# Mutating an antibody Fv against a barstar family protein

The target, a barstar family protein from Parasphingopyxis (possibly one domain of it): MALRVNREILLHPAQWGTAGDFYHELLTALEAPEWHGQNMDAVADSLVGGQVNGVEPPFTILLYQAADVPGFAARLIKQLEAIASEATASGRPISVQRR

The starting antibody Fv: VH: DVQLQESGPSLVKPSQTLSLTCSVTGDSINNGFWSWIRKFPGNRLEYMGFVNGYTSQNYNPSLKSRISITRDTSKNQYYLDLNSVTTEDTATYYCANGLGAYWGQGTLVTVSA VL: DIVLTQSPATLSVTPGNSVSLSCRASQSVGKHLHWYQQKSHESPRLLIKYASTLESGIPSRFSGSGSGTDFTLSINSVETEDFGMYFCQQTNKRSFTFGGGTKLEIK

Co-folded model of the target and the binder:
């Protein structure tokens, strides 16, 4: 991968029909290994702990068209924002922005 | 400033359990994964397994019936237990965080009658 | 299990020359392939993570390339401190595995 200080990951919440779609899109974008769990505890562990996913901080997650999403997607986004905040506080800068 | 240090016996008899401790300073073991790796005579490395905050089986299949890796987050330590050892388990044992940004110094464990 | 085959087993080189070490995986590991150096009586040291990302503090004469099944560690202008064992490791699938190693020695 090329050297990056502020890599961007674009996600499409309007396209998530299920929580599985969220995990698939996120983990694919993070270049997660095959053994990565598809649940928020695993996401928190890998992003806050590091050394799991091929895309490591710093990076920004850009949420495209996130205004009118189902309740499950809104909850996943809120959890992701909390995880990004925890990772940043631990010295692994991750920001989440809506577009 | 992360430091890992292995501790435990240097000599274990066949059929006994090999128990090692990894003490971690400078970072919390609550997140990420924390590994045990061993090096046999002849420069062969074997990944033994890891522990993280979740209950998935993260052990080398060749060891699965004999190995347990656990942690105590209040002490910031994690542990290796290897049951029913034989002389073939003679190796230098290392603890390491994740991909091995930090390693312990290693501890030689000899299994001998 | 994913088998990592490193070649050559031993590589003799005169300091100042450049070398390439191969690691071939029996199945795709994507970019989850890492390189380690281990000198006599020392712990392993991470050199390259995720196929090509140089670990902090590692000299720029080390570089990595490849994805999927074929990976290369390159050392430009080998120095005397570089002699020792080199291992690749995959972390894409459980159980994680190491290659058998390449010994880099003075010619």
């Amino acid at each position: 991968m090329a050297l990056r200080v502020n890599r961007e990951i674009l996600l499409h919440p309007a396209q998530w029909g299920t929580a599985g779609d969220f995990y698939h899109e996120l983990l694919t974008a993070l270049e997660a290994p095959e053994w990565h769990g598809q649940n928020m505890d695993a996401v928190a562990d890998s992003l806050v702990g590091g050394q799991v996913n091929g895309v490591e901080p710093p990076f920004t997650i850009l949420l495209y068209q996130a205004a009118d999403v189902p309740g499950f997607a809104a909850r996943l986004i809120k959890q992701l924002e909390a995880i990004a905040s925890e990772a940043t506080a631990s010295g692994r800068p991750i920001s989440v922005q809506r577009r | 400033d992360v430091q890992l240090q292995e501790s435990g016996p240097s000599l274990v008899k066949p059929s006994q359990t090999l128990s090692l401790t990894c003490s971690v300073t400078g970072d919390s073991i609550n997140n990420g994964f924390w590994s045990w790796i061993r090096k046999f005579p002849g420069n062969r490395l074997e990944y033994m397994g890891f522990v993280n905050g979740y209950t998935s089986q993260n052990y080398n299949p060749s060891l699965k019936s004999r190995i347990s890796i656990t942690r105590d987050t209040s002490k910031n330590q994690y542990y290796l237990d290897l049951n029913s050892v034989t002389t073939e388990d003679t190796a230098t044992y290392y603890c390491a965080n994740g991909l091995g940004a930090y390693w312990g110094q290693g501890t030689l464990v000899t299994v001998s009658a | 299990d994913i088998v990592l085959t490193q070649s050559p087993a031993t590589l003799s080189v005169t300091p100042g020359n450049s070398v390439s070490l191969s690691c071939r995986a029996s199945q795709s590991v994507g970019k989850h392939l890492h390189w380690y150096q281990q000198k006599s009586h020392e712990s392993p040291r991470l050199l390259i993570k995720y196929a090509s990302t140089l670990e902090s503090g590692i000299p720029s004469r080390f570089s990595g390339s490849g994805s999927g099944t074929d990976f290369t560690l390159s050392i430009n202008s080998v120095e005397t401190e570089d002699f020792g064992m080199y291992f690749c490791q995959q972390t894409n699938k459980r159980s994680f595995t190491f290659g058998g190693g390449t010994k880099l020695e003075i010619k």

Residues are numbered sequentially along each chain. All structures and binding effects described here were computed, and none was measured.

The site comprised two target loops, E31 to W35 and G50 to E56, and a helix bearing D45 and V48. The light chain lay across the loops, the heavy chain reached the helix, and both packed around target W35. Each mutant was compared with the parent sequence, meaning the best design so far, and only improvements were carried forward.

## Heavy-chain G98->D / light-chain F96->N

Where G98->D/F96->N was made, predicted affinity fell steeply. Heavy-chain G98 (CDR-H3) had grazed target Q51, and light-chain F96 (CDR-L3) had packed against target W35. The mutant had no reliable docked structure, leaving the cause uncertain, though polar groups may have suited the tryptophan's surroundings poorly.

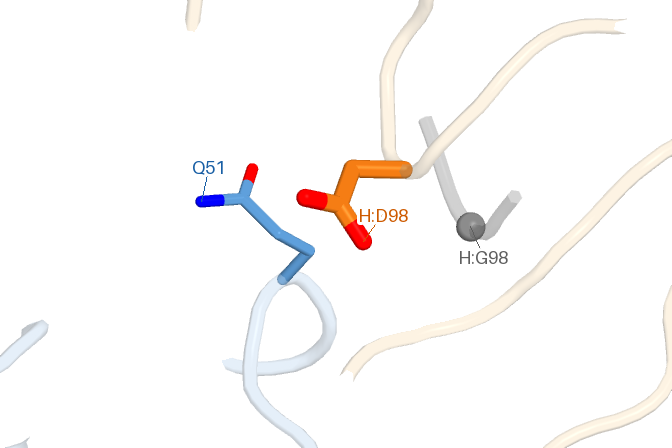
Heavy-chain G98->D near target Q51, with the old side chain gray, the new one orange and target residues blue. Dashes in these pictures mark polar contacts in a single prediction; only those that persist from model to model count as bonds in the text.

## Heavy-chain A101->L / light-chain F96->D

The A101->L/F96->D mutant versus the parent sequence: the mutant was predicted to bind more weakly. At heavy-chain 101 (CDR-H3), leucine only brushed target Q51, as alanine had. Light-chain D96 lost the phenylalanine's packing on target W35, the likelier cause, since a small carboxylate is a poor substitute for an aromatic ring.

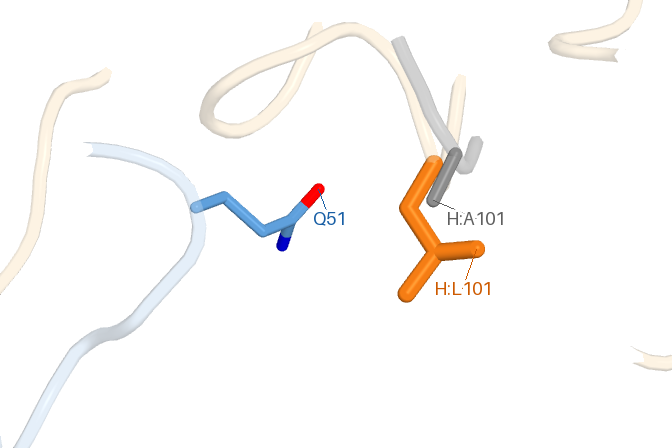
Heavy-chain A101->L beside target Q51.

## Heavy-chain N97->S / light-chain H32->L

Consider N97->S/H32->L, which lowered the computed affinity. Heavy-chain 97 (CDR-H3) stayed marginal to target Q51. Light-chain H32 (CDR-L1) had hydrogen-bonded to the backbone of target E31 and packed on P33 and N53. Leucine, whose side chain cannot hydrogen-bond, kept only P33. The salt bridge from light-chain framework K49 to target E56 also disappeared.

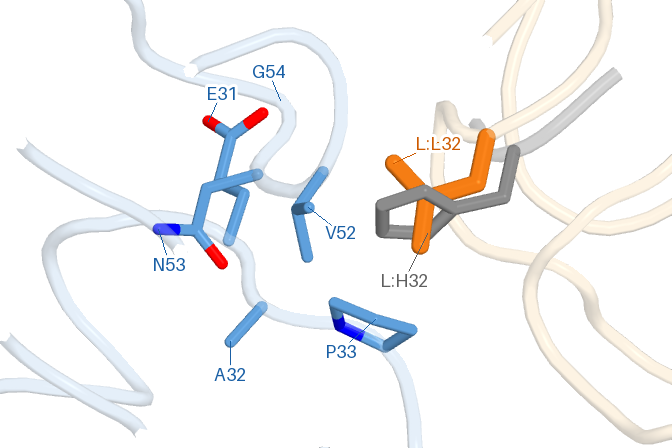
Light-chain H32->L with target E31, P33 and N53.

## Heavy-chain Y54->H / light-chain K31->A

With Y54->H/K31->A, predicted affinity dropped. Heavy-chain Y54 (CDR-H2) had rested on target D41, A42 and D45; histidine gave up A42 but hydrogen-bonded to D45. Light-chain A31 (CDR-L1) lost the lysine's glancing contact with target E31. Removing a positive charge near that glutamate may have mattered, but the contacts offered no clear explanation.

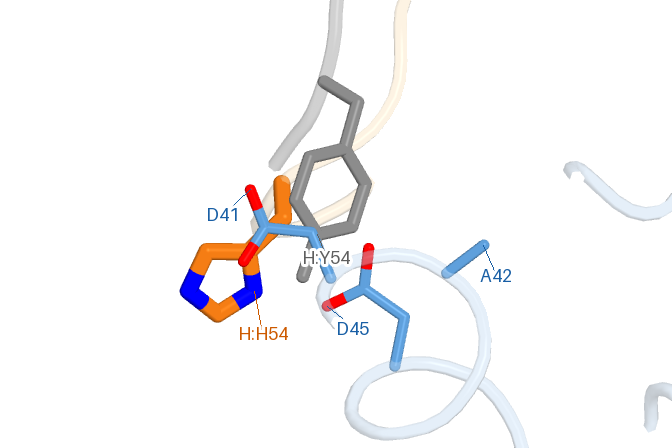
Heavy-chain Y54->H with target D41, A42 and D45.

## Heavy-chain G32->W / light-chain N92->L

Set against the parent sequence, G32->W/N92->L was predicted to bind far more weakly. Heavy-chain G32 (CDR-H1) had made a backbone hydrogen bond to target D45; tryptophan packed on G49 and Q51 instead. Light-chain L92 (CDR-L3) kept its main-chain bond to target E34 but lost the asparagine's side-chain bond. The light-chain K49 salt bridge broke too. Added packing apparently failed to repay the lost polar contacts.

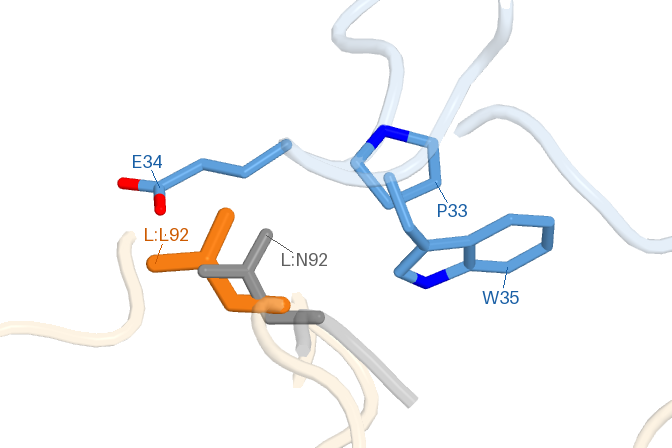
Light-chain N92->L with target P33, E34 and W35.

## Heavy-chain F50->I / G100->L

Consider F50->I/G100->L, for which modelled affinity was greatly reduced. Isoleucine at heavy-chain 50 (CDR-H2) lost the ring's packing on target W35. Heavy-chain L100 (CDR-H3) packed on target Q51, which glycine had only skimmed, while neighbouring L99 traded its Q51 contacts for W35. Either the missing ring or the rearranged loop could have been responsible.

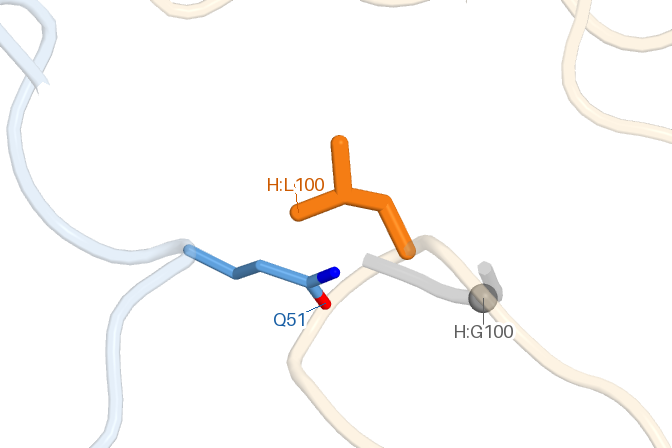
Heavy-chain G100->L beside target Q51.

## Light-chain K93->R / F96->Y

Where K93->R/F96->Y was introduced, predicted affinity plunged. In CDR-L3, K93 had formed a salt bridge with target E34, and F96 had packed on target W35. Although charge and aromaticity were conserved, no dependable complex emerged. The loop may have had little room for larger groups, but no contacts were available to test this.

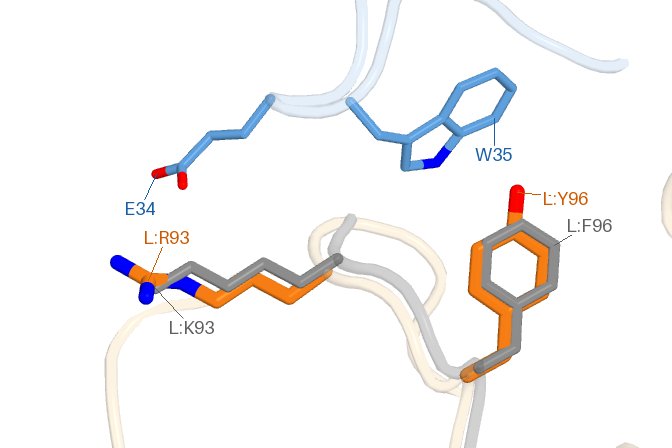
Light-chain K93->R/F96->Y with target E34 and W35.

## Heavy-chain G32->H / light-chain N92->Q

The G32->H/N92->Q mutant was expected to bind less tightly than the parent sequence. Heavy-chain H32 exchanged the bond to target D45 for hydrogen bonds to Q51 and the G49 backbone. Light-chain Q92 packed on target P33 and kept its main-chain bond to E34 but, like leucine, lost the side-chain bond, suggesting that asparagine's length mattered. Light-chain K31 also approached the like-charged target R7, and K49 lost its salt bridge.

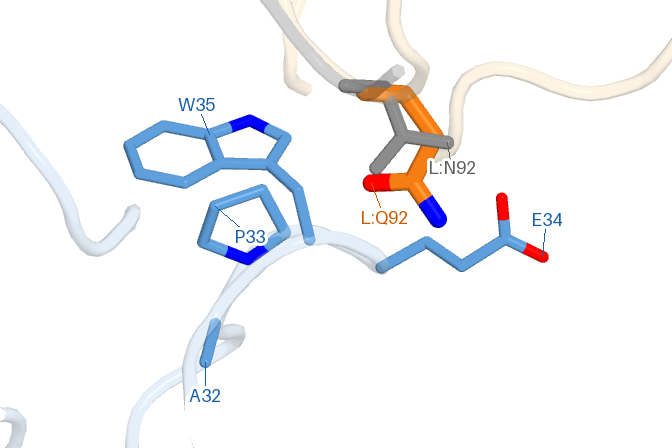
Light-chain N92->Q with target P33, E34 and W35.

## Heavy-chain G32->I / light-chain Y50->L

Consider G32->I/Y50->L, which sharply lowered predicted affinity. Heavy-chain I32 packed on target G49 and gave up D45. Light-chain Y50 (CDR-L2) had lain along target N53, G54 and E56, hydrogen-bonding to E56 and the backbone of V52 and N53. Leucine touched only G54, and the adjacent K49 salt bridge vanished. This network was probably the larger loss.

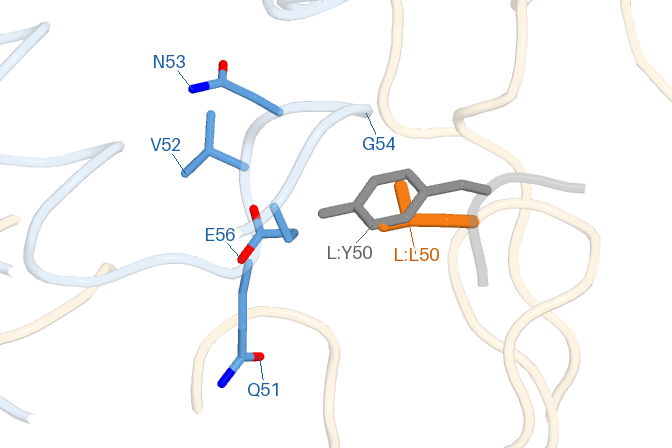
Light-chain Y50->L along target Q51 to G54 and E56.

## Heavy-chain G98->I / light-chain K31->R

Where G98->I/K31->R was made, predicted affinity climbed, and this mutant became the parent sequence. Heavy-chain I98 packed on target W35 and Q51, whereas glycine had scarcely reached Q51. Heavy-chain N97 gained a hydrogen bond to Q51 as L99 lost one. Light-chain R31, like lysine, only grazed target E31. Filling space beside the tryptophan with a hydrophobic group was the likelier benefit, although neither mutation was tested alone.

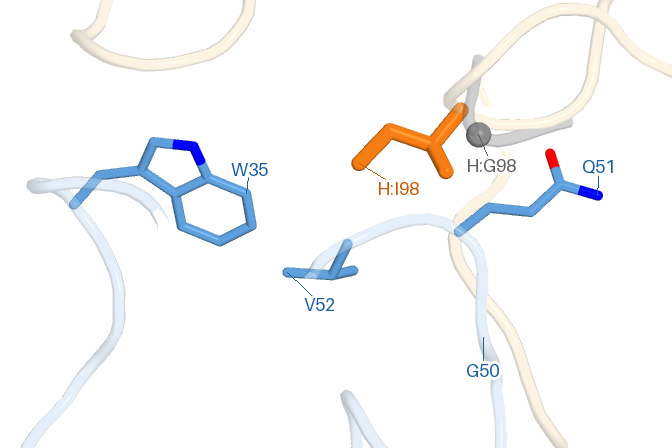
Heavy-chain G98->I with target W35 and Q51.

## Heavy-chain F50->E / L99->F

Against the new parent sequence, F50->E/L99->F was predicted to bind much more weakly. Heavy-chain F99 (CDR-H3) packed on target Q51 as leucine had, but E50 lost target W35. Heavy-chain contacts with target D45 and V48 also fell away. Both replacements of F50 had now lost W35, suggesting that the ring was important.

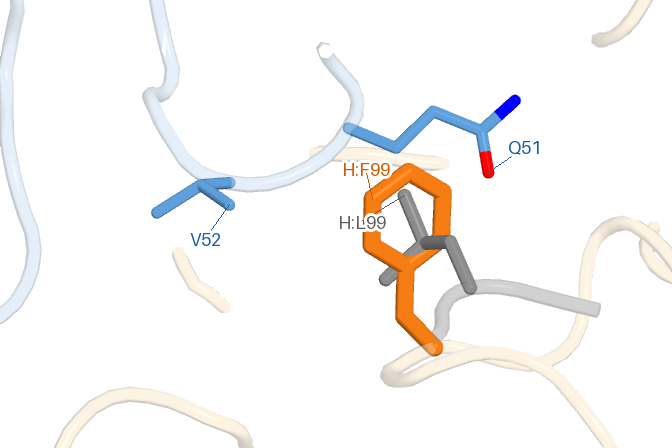
Heavy-chain L99->F with target Q51 and V52.

## Heavy-chain G53->S / light-chain Y50->E

Consider G53->S/Y50->E, for which computed affinity was far lower. Heavy-chain S53 (CDR-H2) hydrogen-bonded to target D45, where glycine had made no lasting contact. Light-chain E50, however, kept only target G54 from the tyrosine's network, and the K49 salt bridge was lost again. A carboxylate near target E56 probably added repulsion.

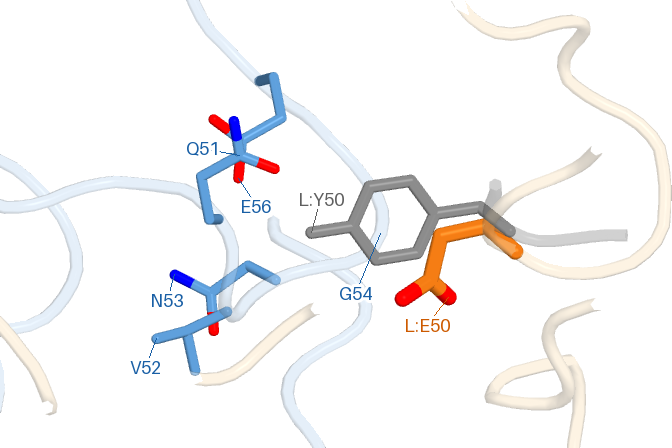
Light-chain Y50->E along target Q51 to G54 and E56.

## Heavy-chain G53->R / Y54->S

With G53->R/Y54->S, predicted affinity rose, and both mutations entered the parent sequence. Unlike glycine, heavy-chain R53 reached the target, forming salt bridges with D45 and E86. Heavy-chain S54 replaced the tyrosine's packing on D45 with a hydrogen bond. A long cation beside a small donor plausibly complemented this acidic patch, though their contributions could not be separated.

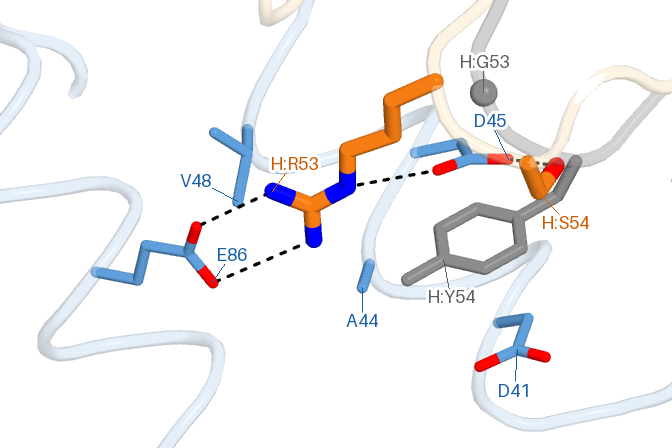
Heavy-chain G53->R/Y54->S with target D45 and E86.

## Heavy-chain N52->A / A101->E

The N52->A/A101->E mutant versus the parent sequence: predicted binding was about the same, so neither mutation was kept. Heavy-chain A52 (CDR-H2) lost the asparagine's hydrogen bond to target D45, but heavy-chain T55 bonded to D45 instead, perhaps compensating. Heavy-chain E101, like alanine, remained peripheral to target Q51.

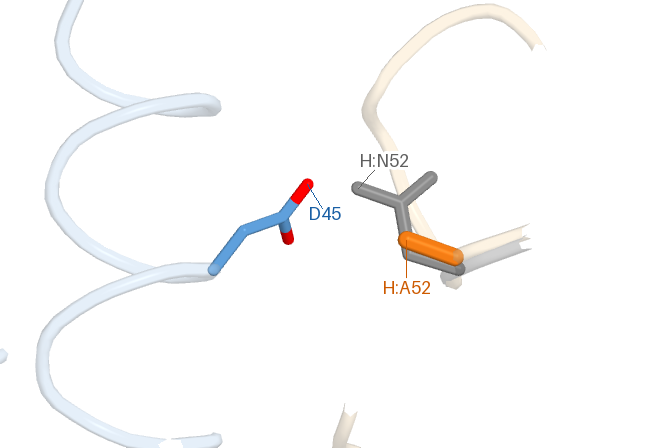
Heavy-chain N52->A beside target D45.

## Heavy-chain G32->H / F33->L

Consider G32->H/F33->L, which left predicted affinity essentially unchanged and was not retained. Heavy-chain G32 now only skimmed target G49, whereas histidine hydrogen-bonded to target R92. Heavy-chain L33 (CDR-H1) kept target D45 but lost S46 and V52, and heavy-chain N31 moved from target V48 to S90 and R92. Gains and losses seemingly balanced.

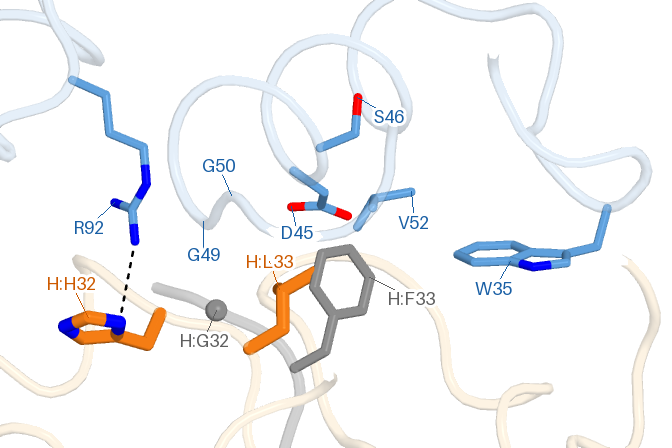
Heavy-chain G32->H/F33->L with target D45, S46, V52 and R92.

## Heavy-chain G53->R / Y54->S / G98->I with light-chain K31->R

The best design overall combined these mutations: VH: DVQLQESGPSLVKPSQTLSLTCSVTGDSINNGFWSWIRKFPGNRLEYMGFVNRSTSQNYNPSLKSRISITRDTSKNQYYLDLNSVTTEDTATYYCANILGAYWGQGTLVTVSA VL: DIVLTQSPATLSVTPGNSVSLSCRASQSVGRHLHWYQQKSHESPRLLIKYASTLESGIPSRFSGSGSGTDFTLSINSVETEDFGMYFCQQTNKRSFTFGGGTKLEIK

It was predicted to bind far better than the starting Fv, and its interface was modelled with confidence. In this complex, light-chain R31 formed a salt bridge with target E31 and a hydrogen bond to the G54 backbone.

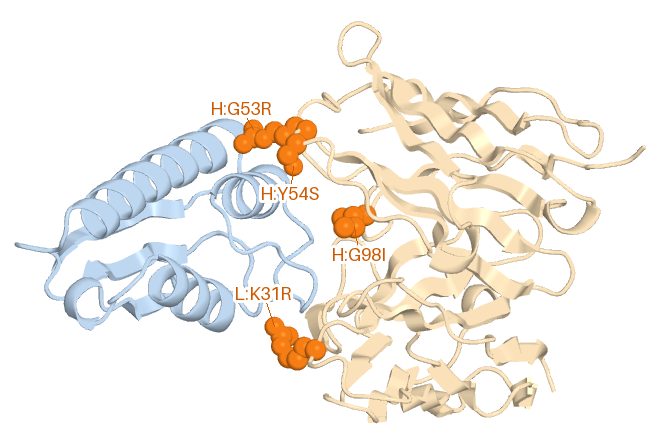
The final complex, with the target pale blue, the Fv pale orange and the mutated side chains as orange spheres.

## What the target wants from a binder

Because mutations came in pairs, preferences at single positions remain inferences. Around target W35, the predictions favored hydrophobic enclosure by phenylalanines at heavy-chain 50 and light-chain 96 and isoleucine at heavy-chain 98. Along the target loops, they favored side chains that hydrogen-bond to exposed backbone: light-chain Y50, H32 and N92. At the acidic residues they favored cations, with heavy-chain R53 facing D45 and E86, light-chain R31 facing E31, and light-chain K49 facing E56. A small donor at heavy-chain 54 suited D45 when paired with R53.

The predictions disfavored replacing either phenylalanine, putting leucine in place of the light chain's hydrogen-bonding residues, and placing carboxylates beside target W35 or E56. Heavy-chain 52 and 101 appeared more tolerant, while larger residues at heavy-chain 32 never accompanied a predicted gain.